Engineer: How does a nanobody grip a surface that mixes greasy side chains, charges and exposed backbone, when every polar group it buries needs a partner to replace water? Our target is a response regulator receiver modulated metal dependent phosphohydrolase from Staphylothermus, possibly just one domain of it.

Target: MSNNIVMITINDKGYVTPLDKASKIAIYDASKHVVIEELKNPYKEGFWILEEVFDKYDPAIIITGEISEELAYDVEENGVKVYVAKPHKIHDLIRDLFL

Starting nanobody: QVQLAETGGGLVQPGGARTLSCAASESVSSFLFIGWYRQAPGKPRELVAEIQRGGYLSYGDSLKGRFTISRDNAANTVNLQMNNLAPEDTALYYCNAYRIRGSPLPEYWGQGTQVTVSS

The predicted pose of the binder on its target:
Amino acid sequence: MSNNIVMITINDKGYVTPLDKASKIAIYDASKHVVIEELKNPYKEGFWILEEVFDKYDPAIIITGEISEELAYDVEENGVKVYVAKPHKIHDLIRDLFL
Amino acid sequence: QVQLAETGGGLVQPGGARTLSCAASESVSSFLFIGWYRQAPGKPRELVAEIQRGGYLSYGDSLKGRFTISRDNAANTVNLQMNNLAPEDTALYYCNAYRIRGSPLPEYWGQGTQVTVSS
Repeated sequence: MSNNIVMITINDKGYVTPLDKASKIAIYDASKHVVIEELKNPYKEGFWILEEVFDKYDPAIIITGEISEELAYDVEENGVKVYVAKPHKIHDLIRDLFL
Repeated sequence: QVQLAETGGGLVQPGGARTLSCAASESVSSFLFIGWYRQAPGKPRELVAEIQRGGYLSYGDSLKGRFTISRDNAANTVNLQMNNLAPEDTALYYCNAYRIRGSPLPEYWGQGTQVTVSS
């Protein structure tokens, strides 16, 4: 169950954006091929709040834009694989990677 | 299913170099992640290096600079160049790949290839 949830960090226009700059996190269910929820990205309020989001959704992967090695390491310590994508519209990304 | 086959292991002198190769039964560019892990006796398995489909590279802690991962689409292999090898690099090296096709994420492992750095 937990291995089908993908988080995607995006801006207000729906483009994949770096985790530390994105305004939103889209919660994508890869088994159902739907975005089930969009959250305000809590990262700027503290990494520990993002860890609570990881605990809630148990995502397999977070898809983000450019990311520092340090931040990627911190995310992966939470059991979440980091996929670095170019700035694409979320629907184009989903089509290319999952469909 | 997907099969991953490692080659290139063996005995190496300290300071030496070695290239490991992972051949896959499907295109190496079709995996979301493909790369190398290693496990030394009595230690947990750890990431060595990994390539994402889009080309992003990740390396295990303190291995960047000595170890280099590359994808060879013509040979359909993922290669790990290891330089300046030391006894602490002695381990069983595994090829690993991830693919997404709904749920759960299909993960694949090779049988591993032993690298032993003599003292």

Analyst: The structures and binding changes here all come from computer prediction, with nothing measured in a lab. Numbering is sequential along each chain, and mutations are always in the binder. Each round is compared with the best design so far.

Engineer: What happens with L32V and F33S in CDR1?

Analyst: The modelled interaction gets much weaker. Originally L32 rests on target Y83 and L97, and F33 covers target I61, K81, V82 and Y83. The variant has no reliable placement, plausibly because it gives up so much nonpolar surface.

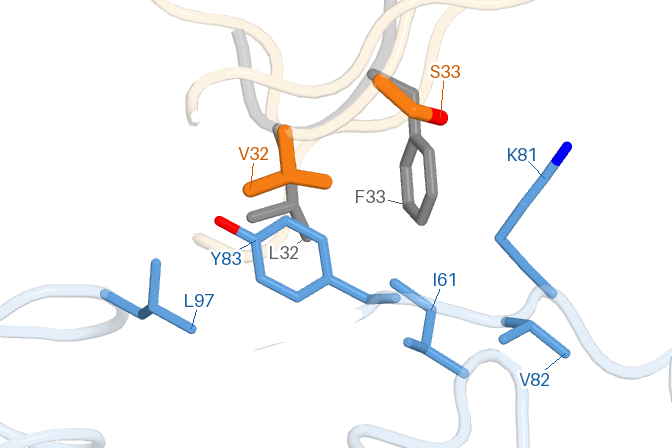
L32V and F33S near target I61, K81, Y83 and L97, with old side chains gray, new ones orange and target residues blue. Dashes in these pictures mark polar contacts in a single prediction; some don't hold up in repeat predictions, and the text doesn't count them.

Engineer: And Y98F with I100V in CDR3?

Analyst: The modelled interaction is about unchanged, so the starting design stays. F98 keeps the tyrosine's contact with target K81 and adds target I61, while the shorter V100 loses I61 but still meets target F98. The changes may offset each other.

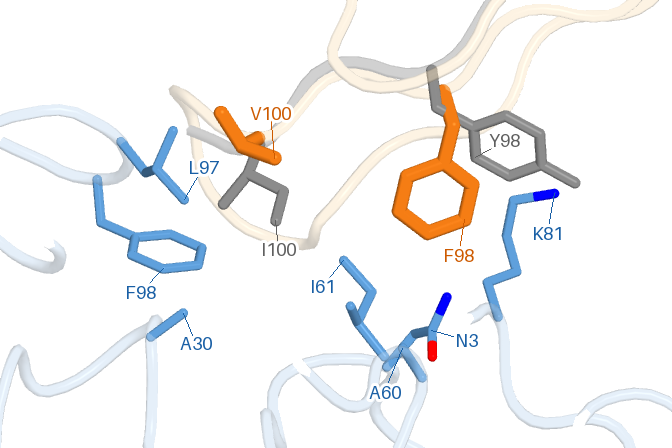
Y98F and I100V beside target I61, K81 and F98.

Engineer: What about F33W, with R53Y in CDR2?

Analyst: That makes the modelled interaction far weaker. The pair enlarges a central ring and replaces the arginine that hydrogen-bonds to the backbone of target D96. No dependable pose emerges, so neither mutation can be singled out.

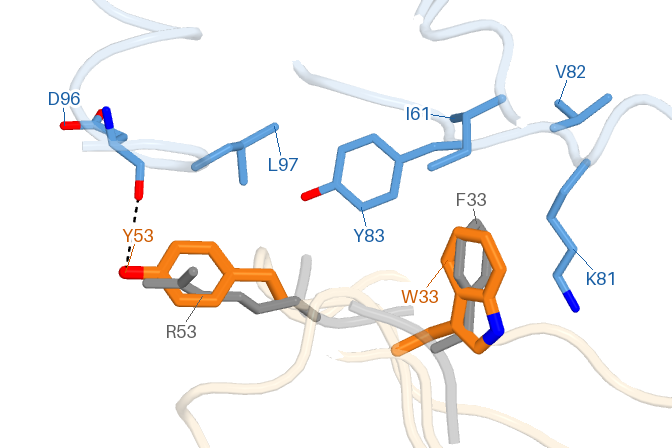
F33W and R53Y near target I61, K81, Y83 and D96.

Engineer: How do G54P in CDR2 and L105M in CDR3 fare?

Analyst: The modelled interaction weakens greatly. Before, G54 only grazes target Y83 and L105 leans on target I61; afterwards the pose is uncertain. Proline restricts the backbone and removes an NH, which may distort CDR2, though methionine could contribute too.

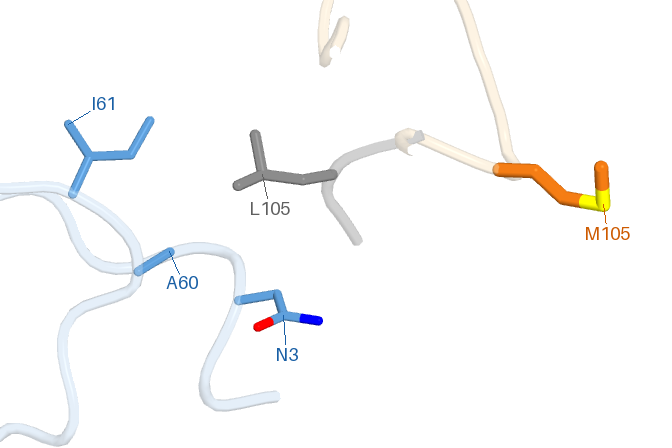
L105M near target N3, A60 and I61, with the variant laid onto the earlier pose.

Engineer: Suppose we take F31M in CDR1 with Y98L?

Analyst: The modelled interaction gets stronger, making this the best design so far. Position 31 has no persistent contact either way, and L98 meets target K81 as tyrosine does. Elsewhere, binder R53 trades its backbone bond for a salt bridge with target D96, and binder R101 settles against target F98 and L99. The benefit may be indirect, through how the loops sit.

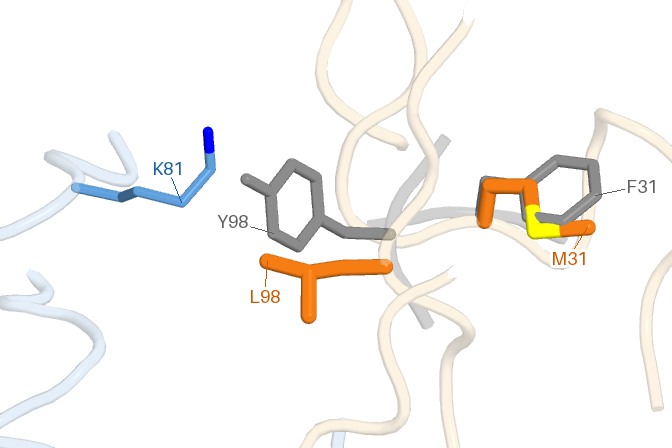
F31M and Y98L, shown with target K81.

Engineer: Building on that, what does G54N do?

Analyst: It gives a weaker modelled interaction. Asparagine adds a hydrogen bond to the backbone of target V84, which glycine lacks, and binder S103 gains one to the backbone of target S31. The contacts don't explain the decline.

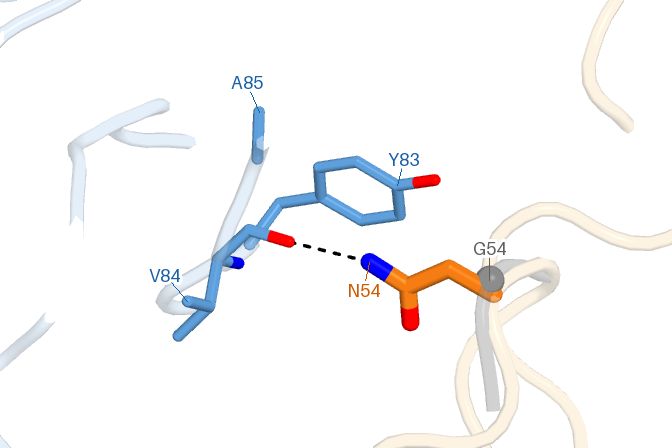
G54N beside target Y83, V84 and A85.

Engineer: What about Y56E in CDR2 and P106I in CDR3?

Analyst: The modelled interaction becomes much weaker. E56 still lies against target V84, but puts a charge where a ring meets a greasy side chain. Position 106 makes no lasting contact, though losing proline may loosen CDR3. Binder R53 loses its salt bridge, and binder R101 its packing.

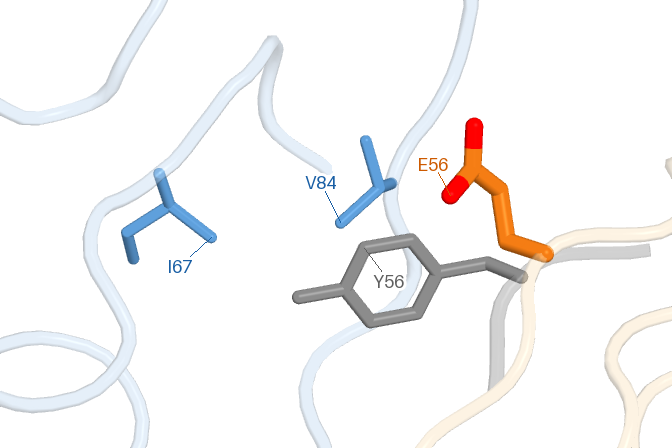
Y56E near target I67 and V84.

Engineer: And Y56D with P106A?

Analyst: The result is a far weaker modelled interaction. The short aspartate hardly reaches target V84, A106 has no steady partner, and the same R53 and R101 contacts disappear. Both rounds remove the tyrosine and the proline together, so their roles remain entangled.

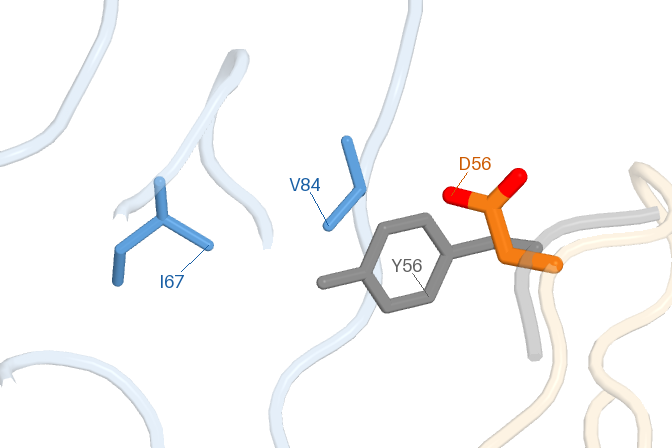
Y56D near target I67 and V84.

Engineer: What does R101N do in CDR3?

Analyst: It weakens the modelled interaction. Arginine hydrogen-bonds to the backbone of target D96 and L99 while lying along target F98 and L99. Asparagine only brushes that stretch, apparently lacking the reach, and binder R53 loses its salt bridge too.

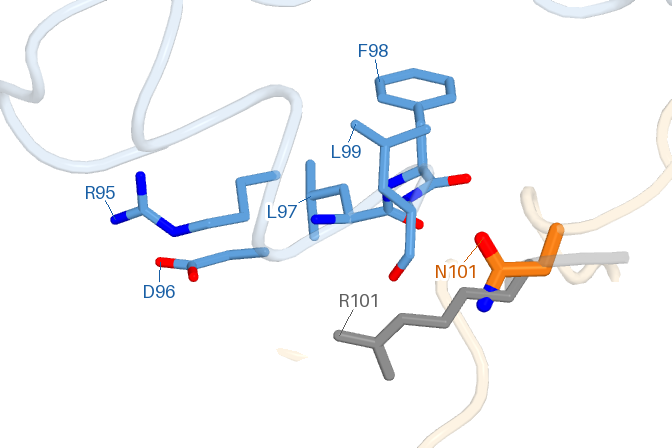
R101N beside target D96, L97, F98 and L99.

Engineer: What about F33W by itself?

Analyst: The modelled interaction gets stronger, and W33 is carried forward. The larger ring keeps target I61 and K81, trading target V82 and Y83 for M1. Binder L98 also reaches target M1, and binder Y56 reaches target I67. This casts suspicion on R53Y in the earlier pairing, although the background differs now.

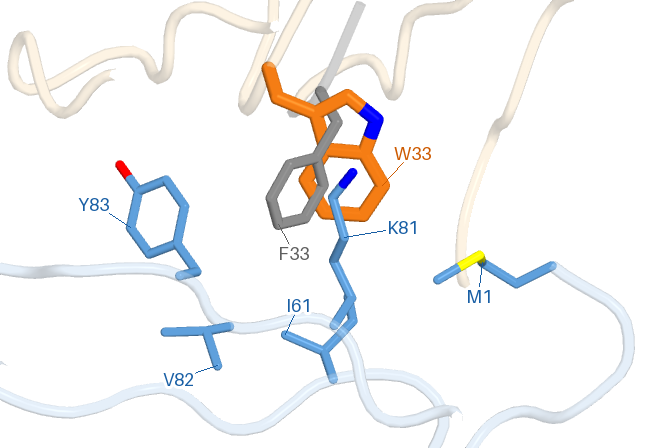
F33W among target M1, I61, K81, V82 and Y83.

Engineer: How does Y56F compare?

Analyst: The modelled interaction is weaker. Both rings rest on target I67 and V84, so the contacts offer no explanation. The hydroxyl is the only chemical difference, and it may suit a partly exposed position.

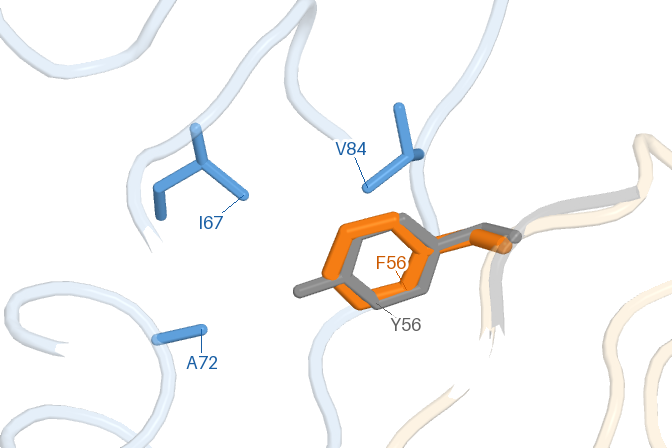
Y56F near target I67, A72 and V84.

Engineer: And E50F in CDR2 with L105R?

Analyst: Together they make the modelled interaction much weaker. E50's salt bridge to target K81 goes, and F50 only skims target E76 and V82. L105 sits among target M1, N4, V6, A30, I61 and F98, a largely nonpolar patch where arginine finds no hold. The whole pose shifts, and either loss could be responsible.

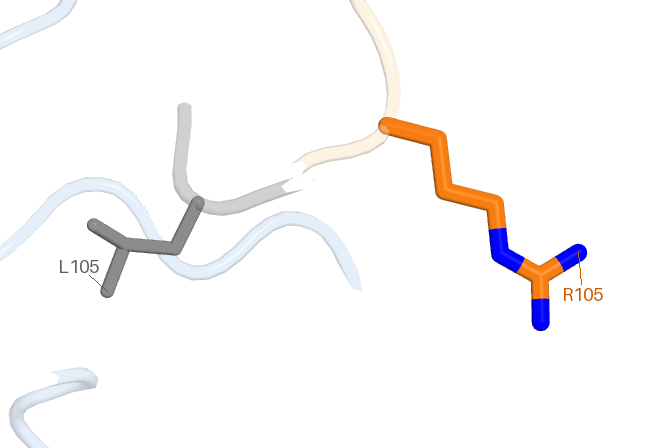
L105R, with the old binder laid onto the new pose and no target residue near enough to draw.

Engineer: What comes of R53T and Y56W?

Analyst: The modelled interaction weakens sharply. R53 by now lies against target Y83, which the short threonine scarcely reaches. W56 keeps the tyrosine's contacts with target I67 and V84, but binder E50 ends up near the like-charged target E76. Lost reach or added bulk may displace the loop.

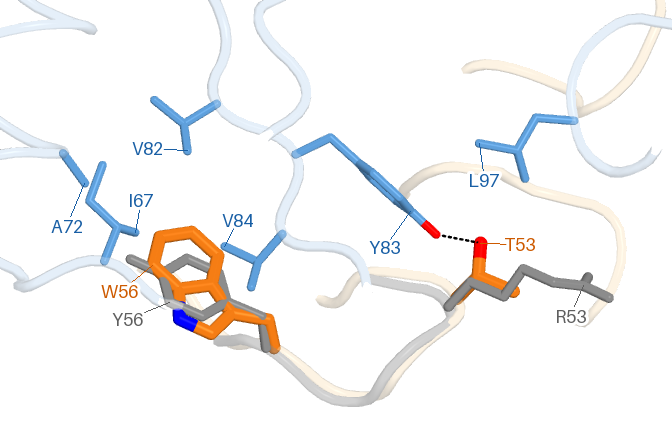
R53T and Y56W near target I67, Y83 and V84.

Engineer: And R53K with G54S?

Analyst: This pair strengthens the modelled interaction and becomes the best design so far. Lysine keeps a long, positive side chain, resting on target L97 instead of Y83. Where glycine makes almost no contact, S54 forms a backbone hydrogen bond with target Y83 and bonds to the backbone of target V84. That may secure CDR2 along the strand, but the credit belongs to the pair.

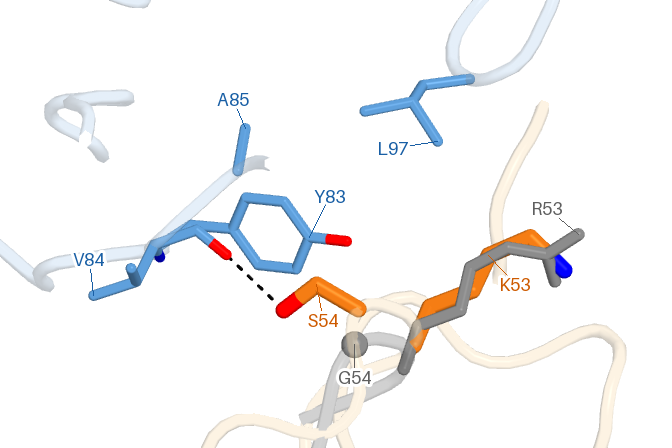
R53K and G54S beside target Y83, V84, A85 and L97.

Engineer: From there, what about E50V and S54N?

Analyst: The modelled interaction gets far weaker. Valine cannot replace the salt bridge to target K81. N54 keeps the bond to the backbone of target V84, but only packs against target Y83, losing serine's hydrogen bond there. Binder Q52 loses its bond to target V82, and binder K64 its salt bridge with target E69, suggesting a wider disturbance.

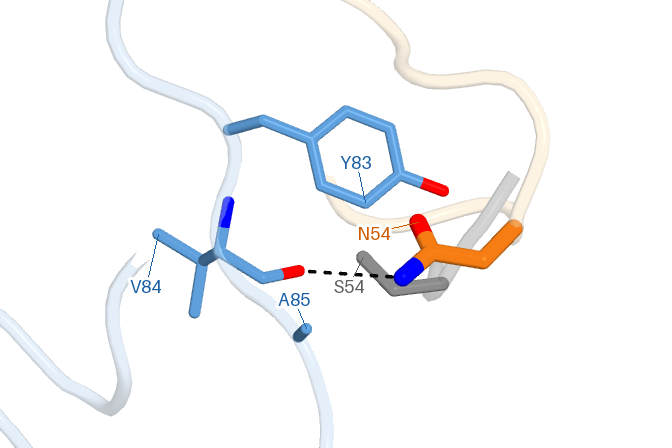
S54N beside target Y83, V84 and A85.

Engineer: How about R101Y and S103L in CDR3?

Analyst: They leave the modelled interaction much weaker. Tyrosine keeps none of arginine's hydrogen bonds to the backbone of target D96, L97 and L99. L103 gains a contact with target S31 that serine lacks, but binder L105 slips off target V6 and A30. The loop seems to lose an anchor.

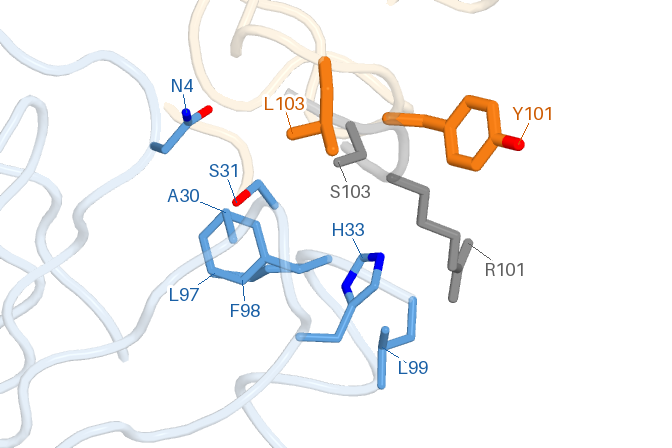
R101Y and S103L near target S31, L97, F98 and L99.

Engineer: What happens with S54E and S58K, both in CDR2?

Analyst: The modelled interaction grows stronger, and both are kept. Glutamate reaches beyond serine, hydrogen-bonding to target Y83, H88 and the backbone of K86, and packing on target A85. S58 has no regular partner, whereas K58 forms a salt bridge with target E76 and bonds to the backbone of target V82. These gains apparently outweigh its closeness to the positive target K81, though neither mutation is tested alone.

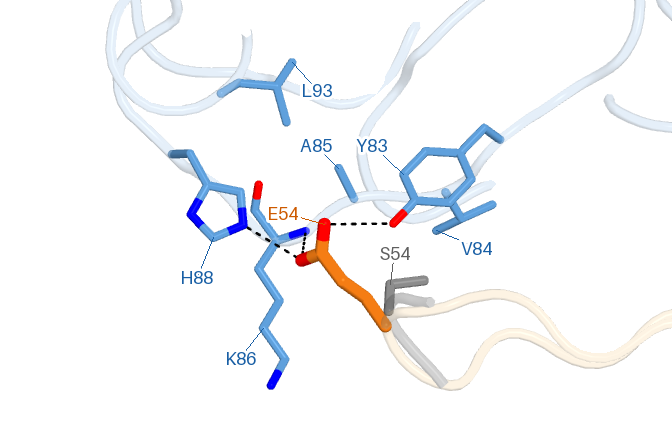
S54E among target Y83, A85, K86 and H88.

Engineer: And E50D with R101W?

Analyst: The modelled interaction weakens greatly. Aspartate preserves the salt bridge to target K81, but tryptophan only grazes target L97 and F98, giving up arginine's backbone bonds. Binder E54 also loses contact with target Y83. Position 101 is the likelier cause, since replacing it alone is also unfavorable.

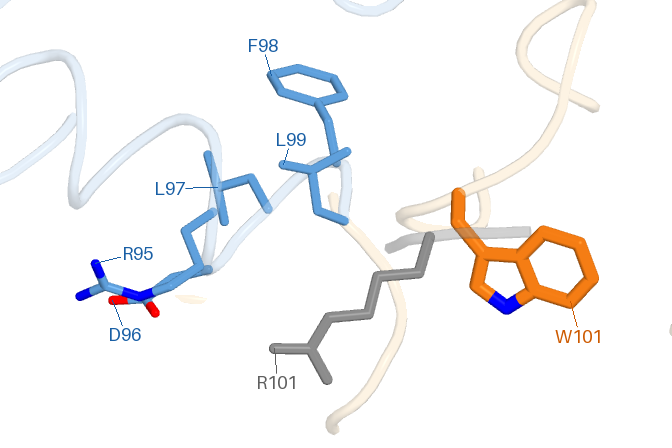
R101W beside target D96, L97, F98 and L99.

Engineer: What do L32F and L98G do?

Analyst: The modelled interaction becomes far weaker. F32 keeps leucine's contacts with target Y83 and L97 and adds target I61, while G98 gives up target M1. Binder R101 loses its bonds to the backbone of target D96 and L97. Crowding from the ring or a floppier CDR3 could explain that.

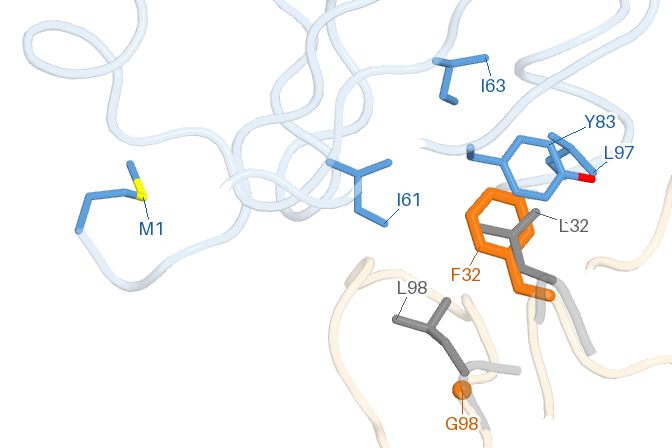
L32F and L98G near target M1, I61, Y83 and L97.

Engineer: Which design comes out best overall?

Analyst: The one carrying F31M, F33W, R53K, G54E, S58K and Y98L. Its modelled interaction is much stronger than the starting design's, and its interface is predicted with confidence.

Final nanobody: QVQLAETGGGLVQPGGARTLSCAASESVSSMLWIGWYRQAPGKPRELVAEIQKEGYLKYGDSLKGRFTISRDNAANTVNLQMNNLAPEDTALYYCNALRIRGSPLPEYWGQGTQVTVSS

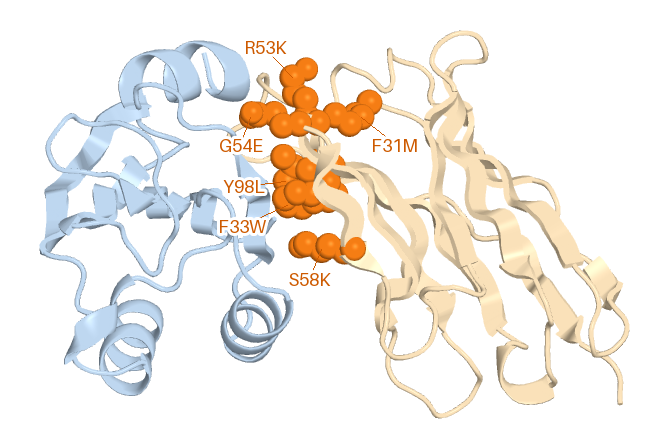
The final complex, with the target pale blue, the binder pale orange and side chains that differ from the start as orange spheres.

Engineer: So what does this target want from a binder?

Analyst: The predictions favor a nonpolar center: binder L32 on target Y83 and L97, W33 and L98 reaching target M1, and L105 in the patch around target I61 and F98. Around it they favor polar side chains with enough reach. Binder Q52 bonds to the backbone of target V82 and V84, E54 reaches target H88, and R101 holds the backbone near the target's C-terminus. Binder E50, K58 and K64 pair with target K81, E76 and E69 respectively. Position 53 does best with a long, positive side chain, and 56 with tyrosine.

The clearest things to avoid, each tested alone, are asparagine at 54 or 101 and phenylalanine at 56. Paired mutations also argue against shrinking 32 and 33, removing the acid at 50, putting rings at 101, or placing charge at 56 or 105. An added contact does not guarantee stronger predicted binding, especially when others are lost elsewhere.